# Reading an antibody interface on a Caloramator ATP-cone

The binder, an antibody Fv, covers a largely helical face of the ATP-cone from Caloramator, along with both ends of its chain.

Target sequence: MKVIKKDGRVEEFYKDKIITSIENASDDVKEPLTMSDVENVVREVEKNLLNLNKKEVTTHEIRQVIIEVLKNFGFNDVAEAYKNFI

Starting binder: VH: EVQLVESGGGLVQPGRSLRLSCTTSGFTLSDYTMSWFRQAPGKGLEWVGFIRNKFKKYTAEYAAFVKGRFTISRDDSRSIAYLQMTSLKPEDTAVYYCSRLDNDLLAFEYWGQGTLVTVSS VL: DILMTQTPLSLSVTPGQPASISCKSSQSLENDMGATLVYWYLQKPGQSPQLLIYEVFNRASGVPERFSGSGSGTDFTLKIRRVEAEDVGVYYCMQLNEESVTFGQGTKVEIK

Predicted complex (target, then binder):
Amino acid sequence: MKVIKKDGRVEEFYKDKIITSIENASDDVKEPLTMSDVENVVREVEKNLLNLNKKEVTTHEIRQVIIEVLKNFGFNDVAEAYKNFI
Amino acid sequence: EVQLVESGGGLVQPGRSLRLSCTTSGFTLSDYTMSWFRQAPGKGLEWVGFIRNKFKKYTAEYAAFVKGRFTISRDDSRSIAYLQMTSLKPEDTAVYYCSRLDNDLLAFEYWGQGTLVTVSS
Amino acid sequence: DILMTQTPLSLSVTPGQPASISCKSSQSLENDMGATLVYWYLQKPGQSPQLLIYEVFNRASGVPERFSGSGSGTDFTLKIRRVEAEDVGVYYCMQLNEESVTFGQGTKVEIK
């Protein structure tokens, strides 16, 4: 399970899983994200998760934030791949 | 409102074929992965297979017991998913359900009422 | 091949008492997206399966708060804080990944 600590940090292991999950979705699209794009998305995801101001978040909640951040950055193909990873 | 209705079940002899339909309404079928499940009388739930949505190019996965005997297909324009069963065996006797994989929950939340397939001499 | 093993297979509970059902997978269920796609279903007599819990912890719409899910890795639990007569049926855990769906054997819950 992934959790955000009460001090607002995302655990390093969990953060690596977020990065990996975005990269996997990106690899499924015609124009994949650059490493810089991935870094920018992950930074914004962390920011939005911290702004929820919760001690714990579910993987479902994290998934929804990732999808919304990808859409806000205009990475709609990656957002759809992430949404449909099954 | 989301609705799923299975049909096409009945009594069939071993070795024969049968096609089940899952008629859907209340959503755009092409956006969703659709799955078939079954439950033999007095037994537990068992997954048969699923067919992915248009984004995943309609690829399908099947349970090991299928061994090429069943094929899942879909006609998104008519909002129908299908389970084509061939080389039917008595152990295929079950109530067959279809369900939609919800995109937000990533869960099979909506199920039809099921259709009974009986494979018997 | 992923196996989901439920214990117990049968449970007889006095109304108002807690119930706990265990589901163990043959391998870790965390996927490449960091999600653990484990579910709990209730099948009441004569009905289609009803989703209770999705993604280990989350109650589906309309599911009472007395139901809760927990677990990680290979070990998952459904708890009913105070069993009611309407909770009778067979409970299934389930996993979903890109290749397959696997149910546990089911746990029949009865009122004694």

Numbering runs sequentially along each chain. Every structure and outcome here is a computer prediction rather than a laboratory measurement. Each variant is built on, and compared with, the best design so far, called the baseline.

## Variant 1

Problem: Light-chain Asp32 grazes the target, while its neighbor Met33 packs against target Ser21, Tyr82 and Phe85. Is mutating Asp32 to Asn and Met33 to Arg predicted to harm or help the complex?

Solution: It helps, and both mutations enter the baseline. Asn32 contacts target Asn24. Arg33 keeps the packing, pairs with target Asp28 and hydrogen-bonds to the Ala81 backbone, so a long side chain with a charged tip probably suits this mixed surface.

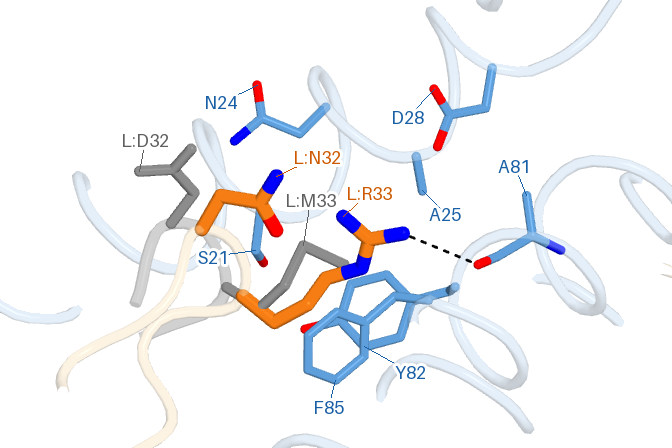
Light-chain Met33 to Arg and Asp32 to Asn near target Asn24, Asp28 and Phe85, with old side chains gray, new ones orange and target residues blue. In every panel, a dashed line is a polar contact in that particular model; the discussion ignores those that don't recur across predictions.

## Variant 2

Problem: Heavy-chain Leu101 and light-chain Leu96 both touch target Ile86. Predict which way affinity shifts with Leu101 to Ile and Leu96 to His.

Solution: Sharply downward, the prediction says. No reliable complex emerges, so contacts cannot explain why, though altered branching or added polarity may disturb Ile86's greasy surroundings.

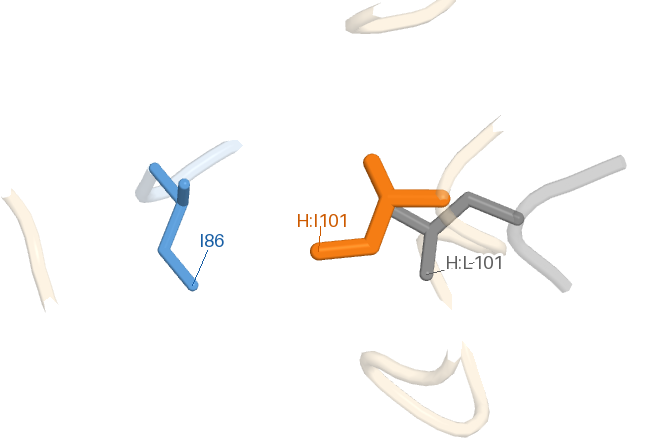
Heavy-chain Leu101 to Ile beside target Ile86.

## Variant 3

Problem: Light-chain Arg33 bridges to target Asp28, and light-chain Phe57 rests on target Met1 and Lys2. Can you tell how predicted binding shifts with Arg33 to Leu and Phe57 to Ser?

Solution: It shifts downward. Leu33 retains some packing but no polar bonds, and Ser57 loses touch. Either loss could matter.

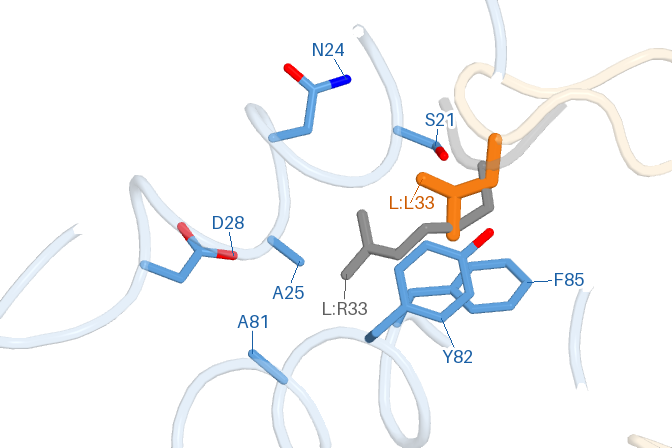
Light-chain Arg33 to Leu near target Ser21, Asp28 and Phe85.

## Variant 4

Problem: Light-chain Arg33 lies against target Tyr82 and Phe85, and light-chain Leu96 against Ile86. What happens to computed affinity with Arg33 to Ser and Leu96 to Pro?

Solution: It falls steeply, with no dependable pose to inspect. Serine lacks arginine's reach, and proline may distort its loop.

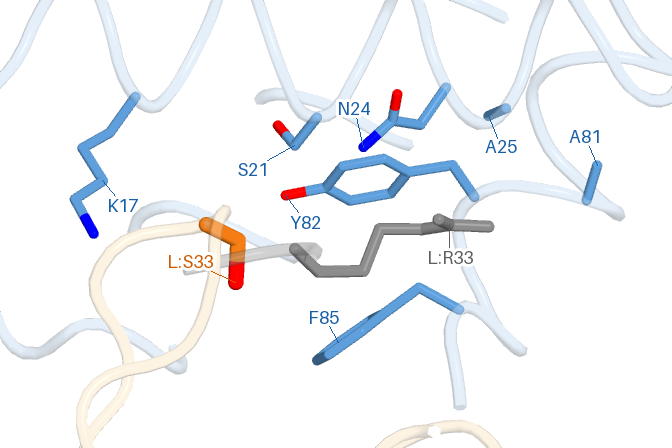
Light-chain Arg33 to Ser near target Tyr82 and Phe85.

## Variant 5

Problem: Heavy-chain Phe50 brushes target Ile86, heavy-chain Asn53 hydrogen-bonds to Asn84, and light-chain Arg33 pairs with Asp28. How would Phe50 to Ser, Asn53 to Phe and Arg33 to Ser change modelled engagement?

Solution: They weaken it greatly, leaving the pose uncertain. Two polar partners disappear together, but no single mutation can be blamed.

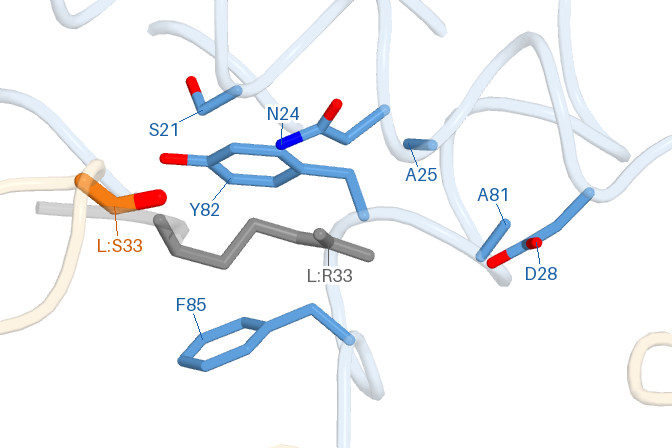
Light-chain Arg33 to Ser near target Asp28 and Tyr82.

## Variant 6

Problem: Heavy-chain Leu105 skims target His60 and Arg63, and light-chain Asn31 touches Phe85. Is the variant with Leu105 to Glu and Asn31 to Lys predicted to bind more strongly?

Solution: No, more weakly. Glu105 forms no salt bridge and Lys31 leaves Phe85, so the new charges seem to earn nothing.

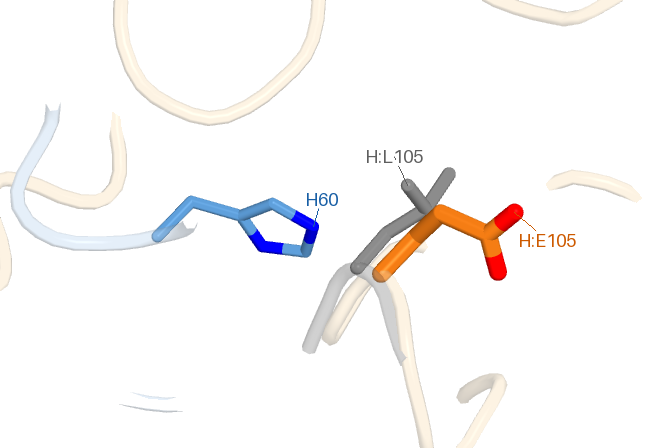
Heavy-chain Leu105 to Glu beside target His60.

## Variant 7

Problem: Heavy-chain Leu101 touches target Ile86, while light-chain Glu30 and Arg33 pair with target Lys17 and Asp28, respectively. Are Leu101 to Gly, Glu30 to Asn and Arg33 to Ile expected to harm or help?

Solution: They harm considerably. The binder shifts, both salt bridges vanish, Gly101 scarcely reaches Ile86, and Ile33 holds only Phe85. The losses probably add up.

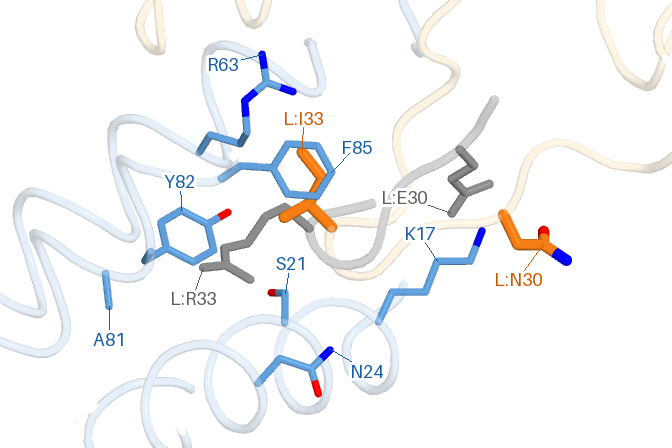
Light-chain Arg33 to Ile and Glu30 to Asn near target Lys17, Tyr82 and Phe85.

## Variant 8

Problem: Light-chain Arg33 pairs with target Asp28, and light-chain Glu55 engages target Thr59, His60 and Arg63. Which way does predicted affinity move with Arg33 to Leu and Glu55 to Val?

Solution: Far downward, without a trustworthy pose. Leu33 was less damaging alongside Ser57, which hints that Glu55's polar contacts matter.

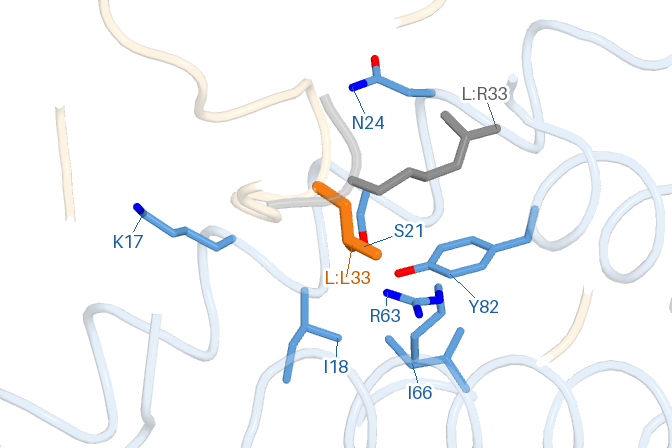
Light-chain Arg33 to Leu, laid onto the baseline pose, near target Ser21, Asn24 and Tyr82.

## Variant 9

Problem: Heavy-chain Leu106 packs against target Arg63 and Phe85, and light-chain Phe57 against Met1 and Lys2. How does modelled binding shift, if at all, with Leu106 to Pro and Phe57 to His?

Solution: It hardly shifts, and the baseline stays. Pro106 keeps Phe85, while His57 loses contact. Phe57 appears dispensable, pointing toward Arg33 as the costlier loss in variant 3.

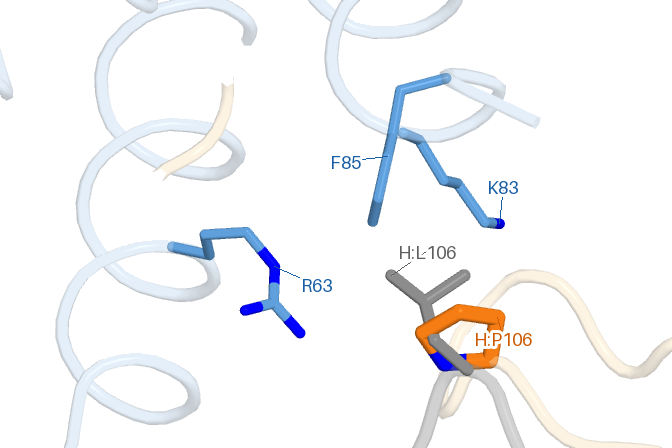
Heavy-chain Leu106 to Pro near target Arg63, Lys83 and Phe85.

## Variant 10

Problem: Heavy-chain Leu106 meets target Arg63 and Phe85, while light-chain Gly34 just grazes Met1 and Thr59. What happens to predicted affinity with Leu106 to Tyr and Gly34 to Phe?

Solution: It rises, and both mutations join the baseline. Tyr106 hydrogen-bonds to the target's Lys83 backbone. Phe34 packs among target Lys17, Ile18, Ser21, Thr59, Ile62 and Arg63, plausibly filling a partly hydrophobic hollow that glycine leaves empty.

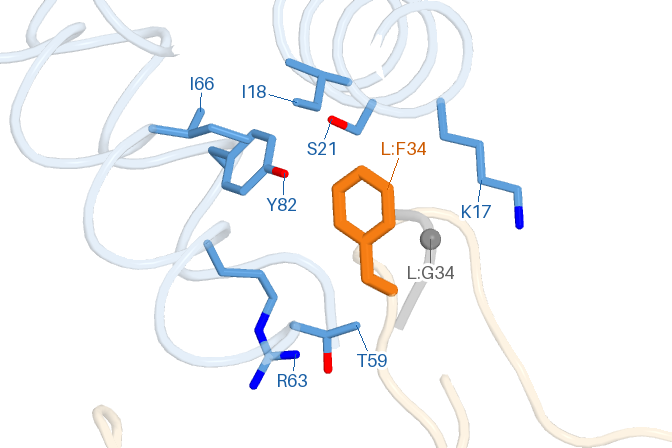
Light-chain Gly34 to Phe among target Lys17, Ile18, Thr59 and Arg63.

## Variant 11

Problem: Heavy-chain Phe50 brushes target Ile86, and heavy-chain Phe55 covers Glu80, Ala81 and Asn84. How would Phe50 to Glu and Phe55 to Leu change computed engagement?

Solution: They weaken it severely. Leu55 only skims target Asp28, and heavy-chain Arg52 and Asn53 lose their hydrogen bonds to the target's tail. Glu50 may be unwelcome beside hydrophobic, C-terminal Ile86.

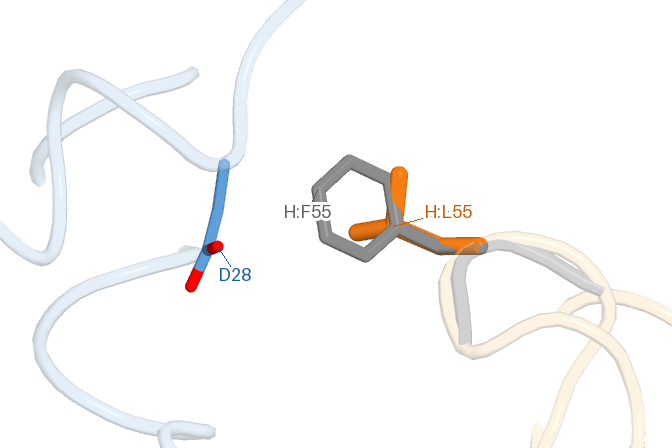
Heavy-chain Phe55 to Leu near target Asp28, with the old binder laid onto the new pose.

## Variant 12

Problem: Heavy-chain Tyr106 hydrogen-bonds to the target's Lys83 backbone, and light-chain Arg33 to Asn24 and the Ala81 and Tyr82 backbones. Do Tyr106 to Phe and Arg33 to Tyr give stronger predicted binding?

Solution: No, weaker. Both rings pack against target Phe85, but those hydrogen bonds go. Tyr33's new bond to the target's Ala25 backbone apparently cannot compensate.

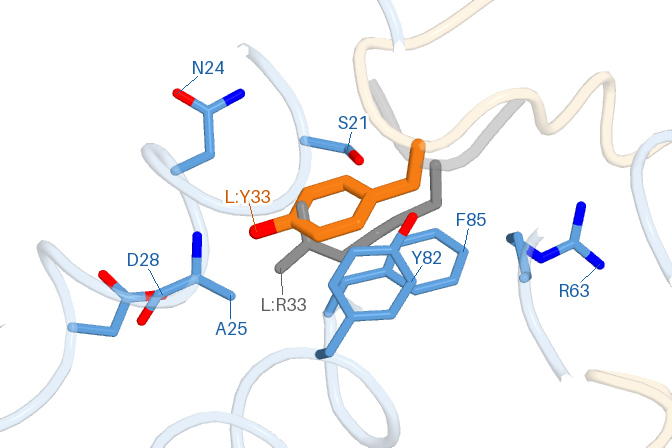
Light-chain Arg33 to Tyr near target Asn24, Ala25, Tyr82 and Phe85.

## Variant 13

Problem: Light-chain Phe34 nestles by target Ile18 and Ile62, and light-chain Leu96 touches Ile86. Are Phe34 to Tyr and Leu96 to Val predicted to harm or help?

Solution: They harm, although Tyr34 bonds to the target's Tyr14 and Ile18 backbones and Val96 still reaches Ile86. Light-chain Asn32 and Arg33 lose their bonds to target Asn24, so the hydroxyl may displace the loop. The shorter valine could also contribute.

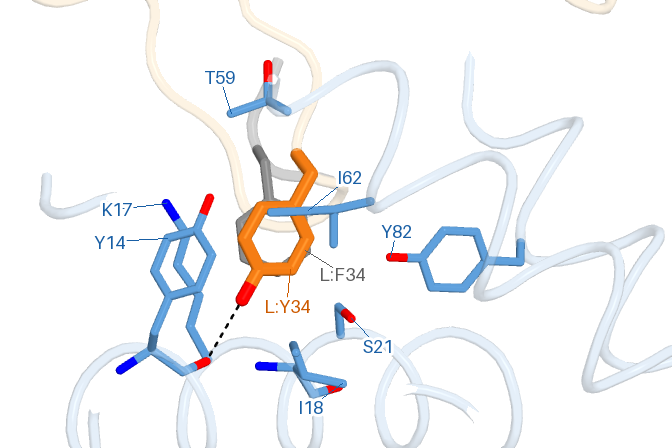
Light-chain Phe34 to Tyr among target Tyr14, Ile18 and Ile62.

## Variant 14

Problem: Heavy-chain Arg52 packs on and hydrogen-bonds to target Ile86, heavy-chain Phe55 covers Glu80, Ala81 and Asn84, and light-chain Ala35 grazes Arg63. Predict the direction of affinity with Arg52 to Lys, Phe55 to Met and Ala35 to Ile.

Solution: Strongly upward in the model, and all three enter the baseline. Lys52 still touches Ile86, Met55 meets target Asp28 and Ala81, and Ile35 packs against Arg63 and Phe85. Heavy-chain Thr33 now bonds to the Ile86 backbone, and Phe50 packs on that residue. A snugger fit seems likely, though the credit cannot be divided.

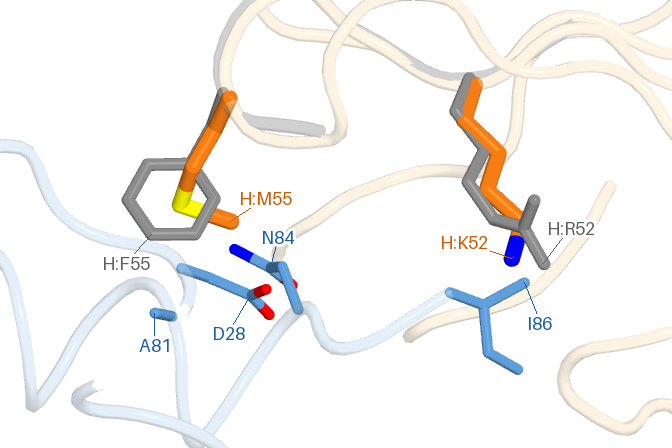
Heavy-chain Phe55 to Met and Arg52 to Lys near target Asp28, Ala81 and Ile86, with the old binder laid onto the new pose.

## Variant 15

Problem: Heavy-chain Phe50 and Lys52 flank target Ile86, and light-chain Asn32 skims Ser21, Asn24 and Tyr82. How does predicted binding shift with Phe50 to Ile, Lys52 to Tyr and Asn32 to Leu?

Solution: It shifts far downward. Tyr52 keeps Ile86, but Ile50 and heavy-chain Thr33's hydrogen bond let go, while Leu32 adds little. The cradle around Ile86 probably loosens.

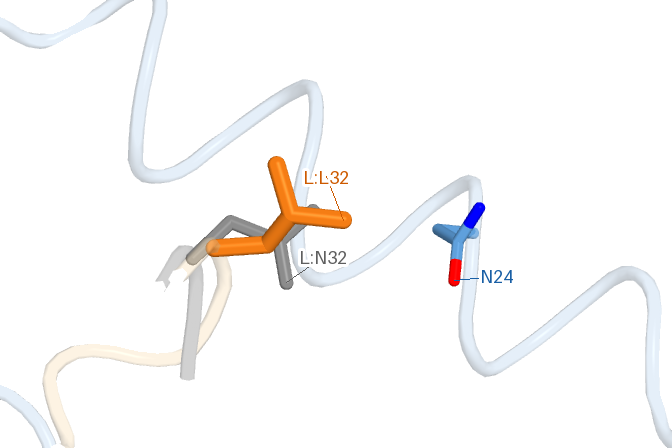
Light-chain Asn32 to Leu near target Asn24.

## Variant 16

Problem: Heavy-chain Asp104 now has no lasting contact, light-chain Glu30 pairs with target Lys2, and light-chain Glu98 touches Phe85. What happens to expected affinity with Asp104 to Asn, Glu30 to Asp and Glu98 to Ser?

Solution: It holds steady, and none is kept. Asp30 preserves the salt bridge, Asn104 stays clear, and Ser98 brushes target Ile86. Either acid seems adequate at position 30.

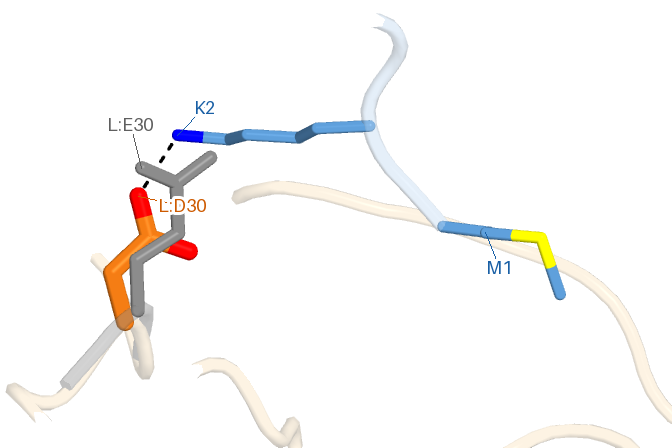
Light-chain Glu30 to Asp near target Met1 and Lys2.

## Variant 17

Problem: Heavy-chain Asp104 sits clear of the target, and light-chain Asn32 only skims it. How would Asp104 to Asn and Asn32 to Asp change modelled engagement?

Solution: They leave it about the same, and the baseline stands. Neither new residue makes firm contact. Tolerance of Asp32 suggests that Arg33 drove the gain in variant 1.

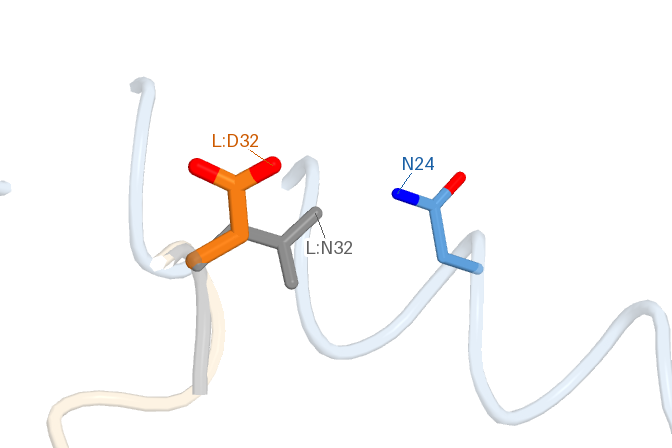
Light-chain Asn32 to Asp near target Asn24.

## Variant 18

Problem: Heavy-chain Tyr106 packs along target Asn84 to Ile86 and bonds to the backbone there, while light-chain Asn32 grazes Asn24. Is binding predicted to strengthen with Tyr106 to Leu and Asn32 to Asp?

Solution: No, it appears comparable, so neither is kept. Leu106 retains packing on Asn84 and Phe85, and Asp32 bonds to Asn24. Tyrosine looks optional, which favors Phe34 as the main contributor in variant 10.

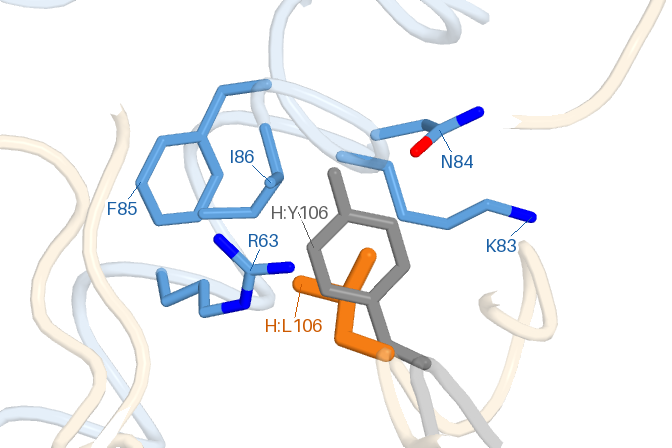
Heavy-chain Tyr106 to Leu near target Asn84, Phe85 and Ile86.

## What the target wants

The best design is variant 14, which also carries the mutations of variants 1 and 10. It is predicted to bind far better than the start, with a confidently modelled interface.

Final binder: VH: EVQLVESGGGLVQPGRSLRLSCTTSGFTLSDYTMSWFRQAPGKGLEWVGFIKNKMKKYTAEYAAFVKGRFTISRDDSRSIAYLQMTSLKPEDTAVYYCSRLDNDLYAFEYWGQGTLVTVSS VL: DILMTQTPLSLSVTPGQPASISCKSSQSLENNRFITLVYWYLQKPGQSPQLLIYEVFNRASGVPERFSGSGSGTDFTLKIRRVEAEDVGVYYCMQLNEESVTFGQGTKVEIK

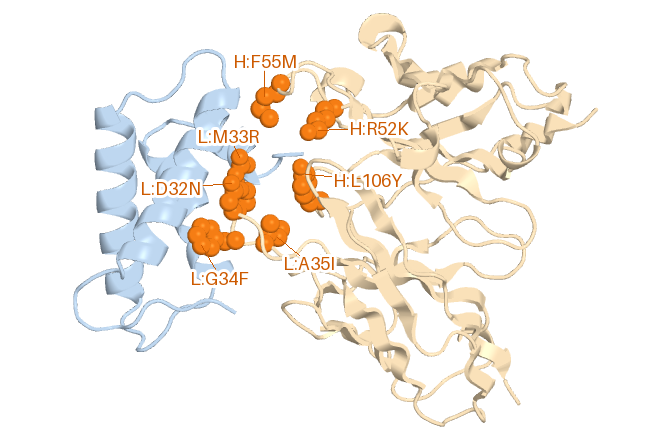
The final complex, with the target pale blue, the binder pale orange and side chains that differ from the start as orange spheres.

The predictions favor enclosing the target's tail in mostly hydrophobic side chains. Heavy-chain Phe50, Lys52 and Leu101 and light-chain Leu96 surround Ile86, while heavy-chain Thr33 bonds to its backbone. Light-chain Ile35 and Leu37 and heavy-chain Tyr106 cover Phe85.

Along the helices, they favor light-chain Arg33, which combines packing with hydrogen bonds, and light-chain Phe34, a nonpolar ring against target Ile18, Ile62 and Ile66. At the edges, heavy-chain Met55 and Lys56 meet target Asp28, and an acid at light-chain 30 pairs with Lys2.

Heavy-chain 104 and 106 and light-chain 32, 57 and 98 tolerate some change. The predictions discourage replacing light-chain Arg33, Phe34, Glu55 or Leu96, or heavy-chain Phe50 or Leu101, although each warning rests on mutations made in combination.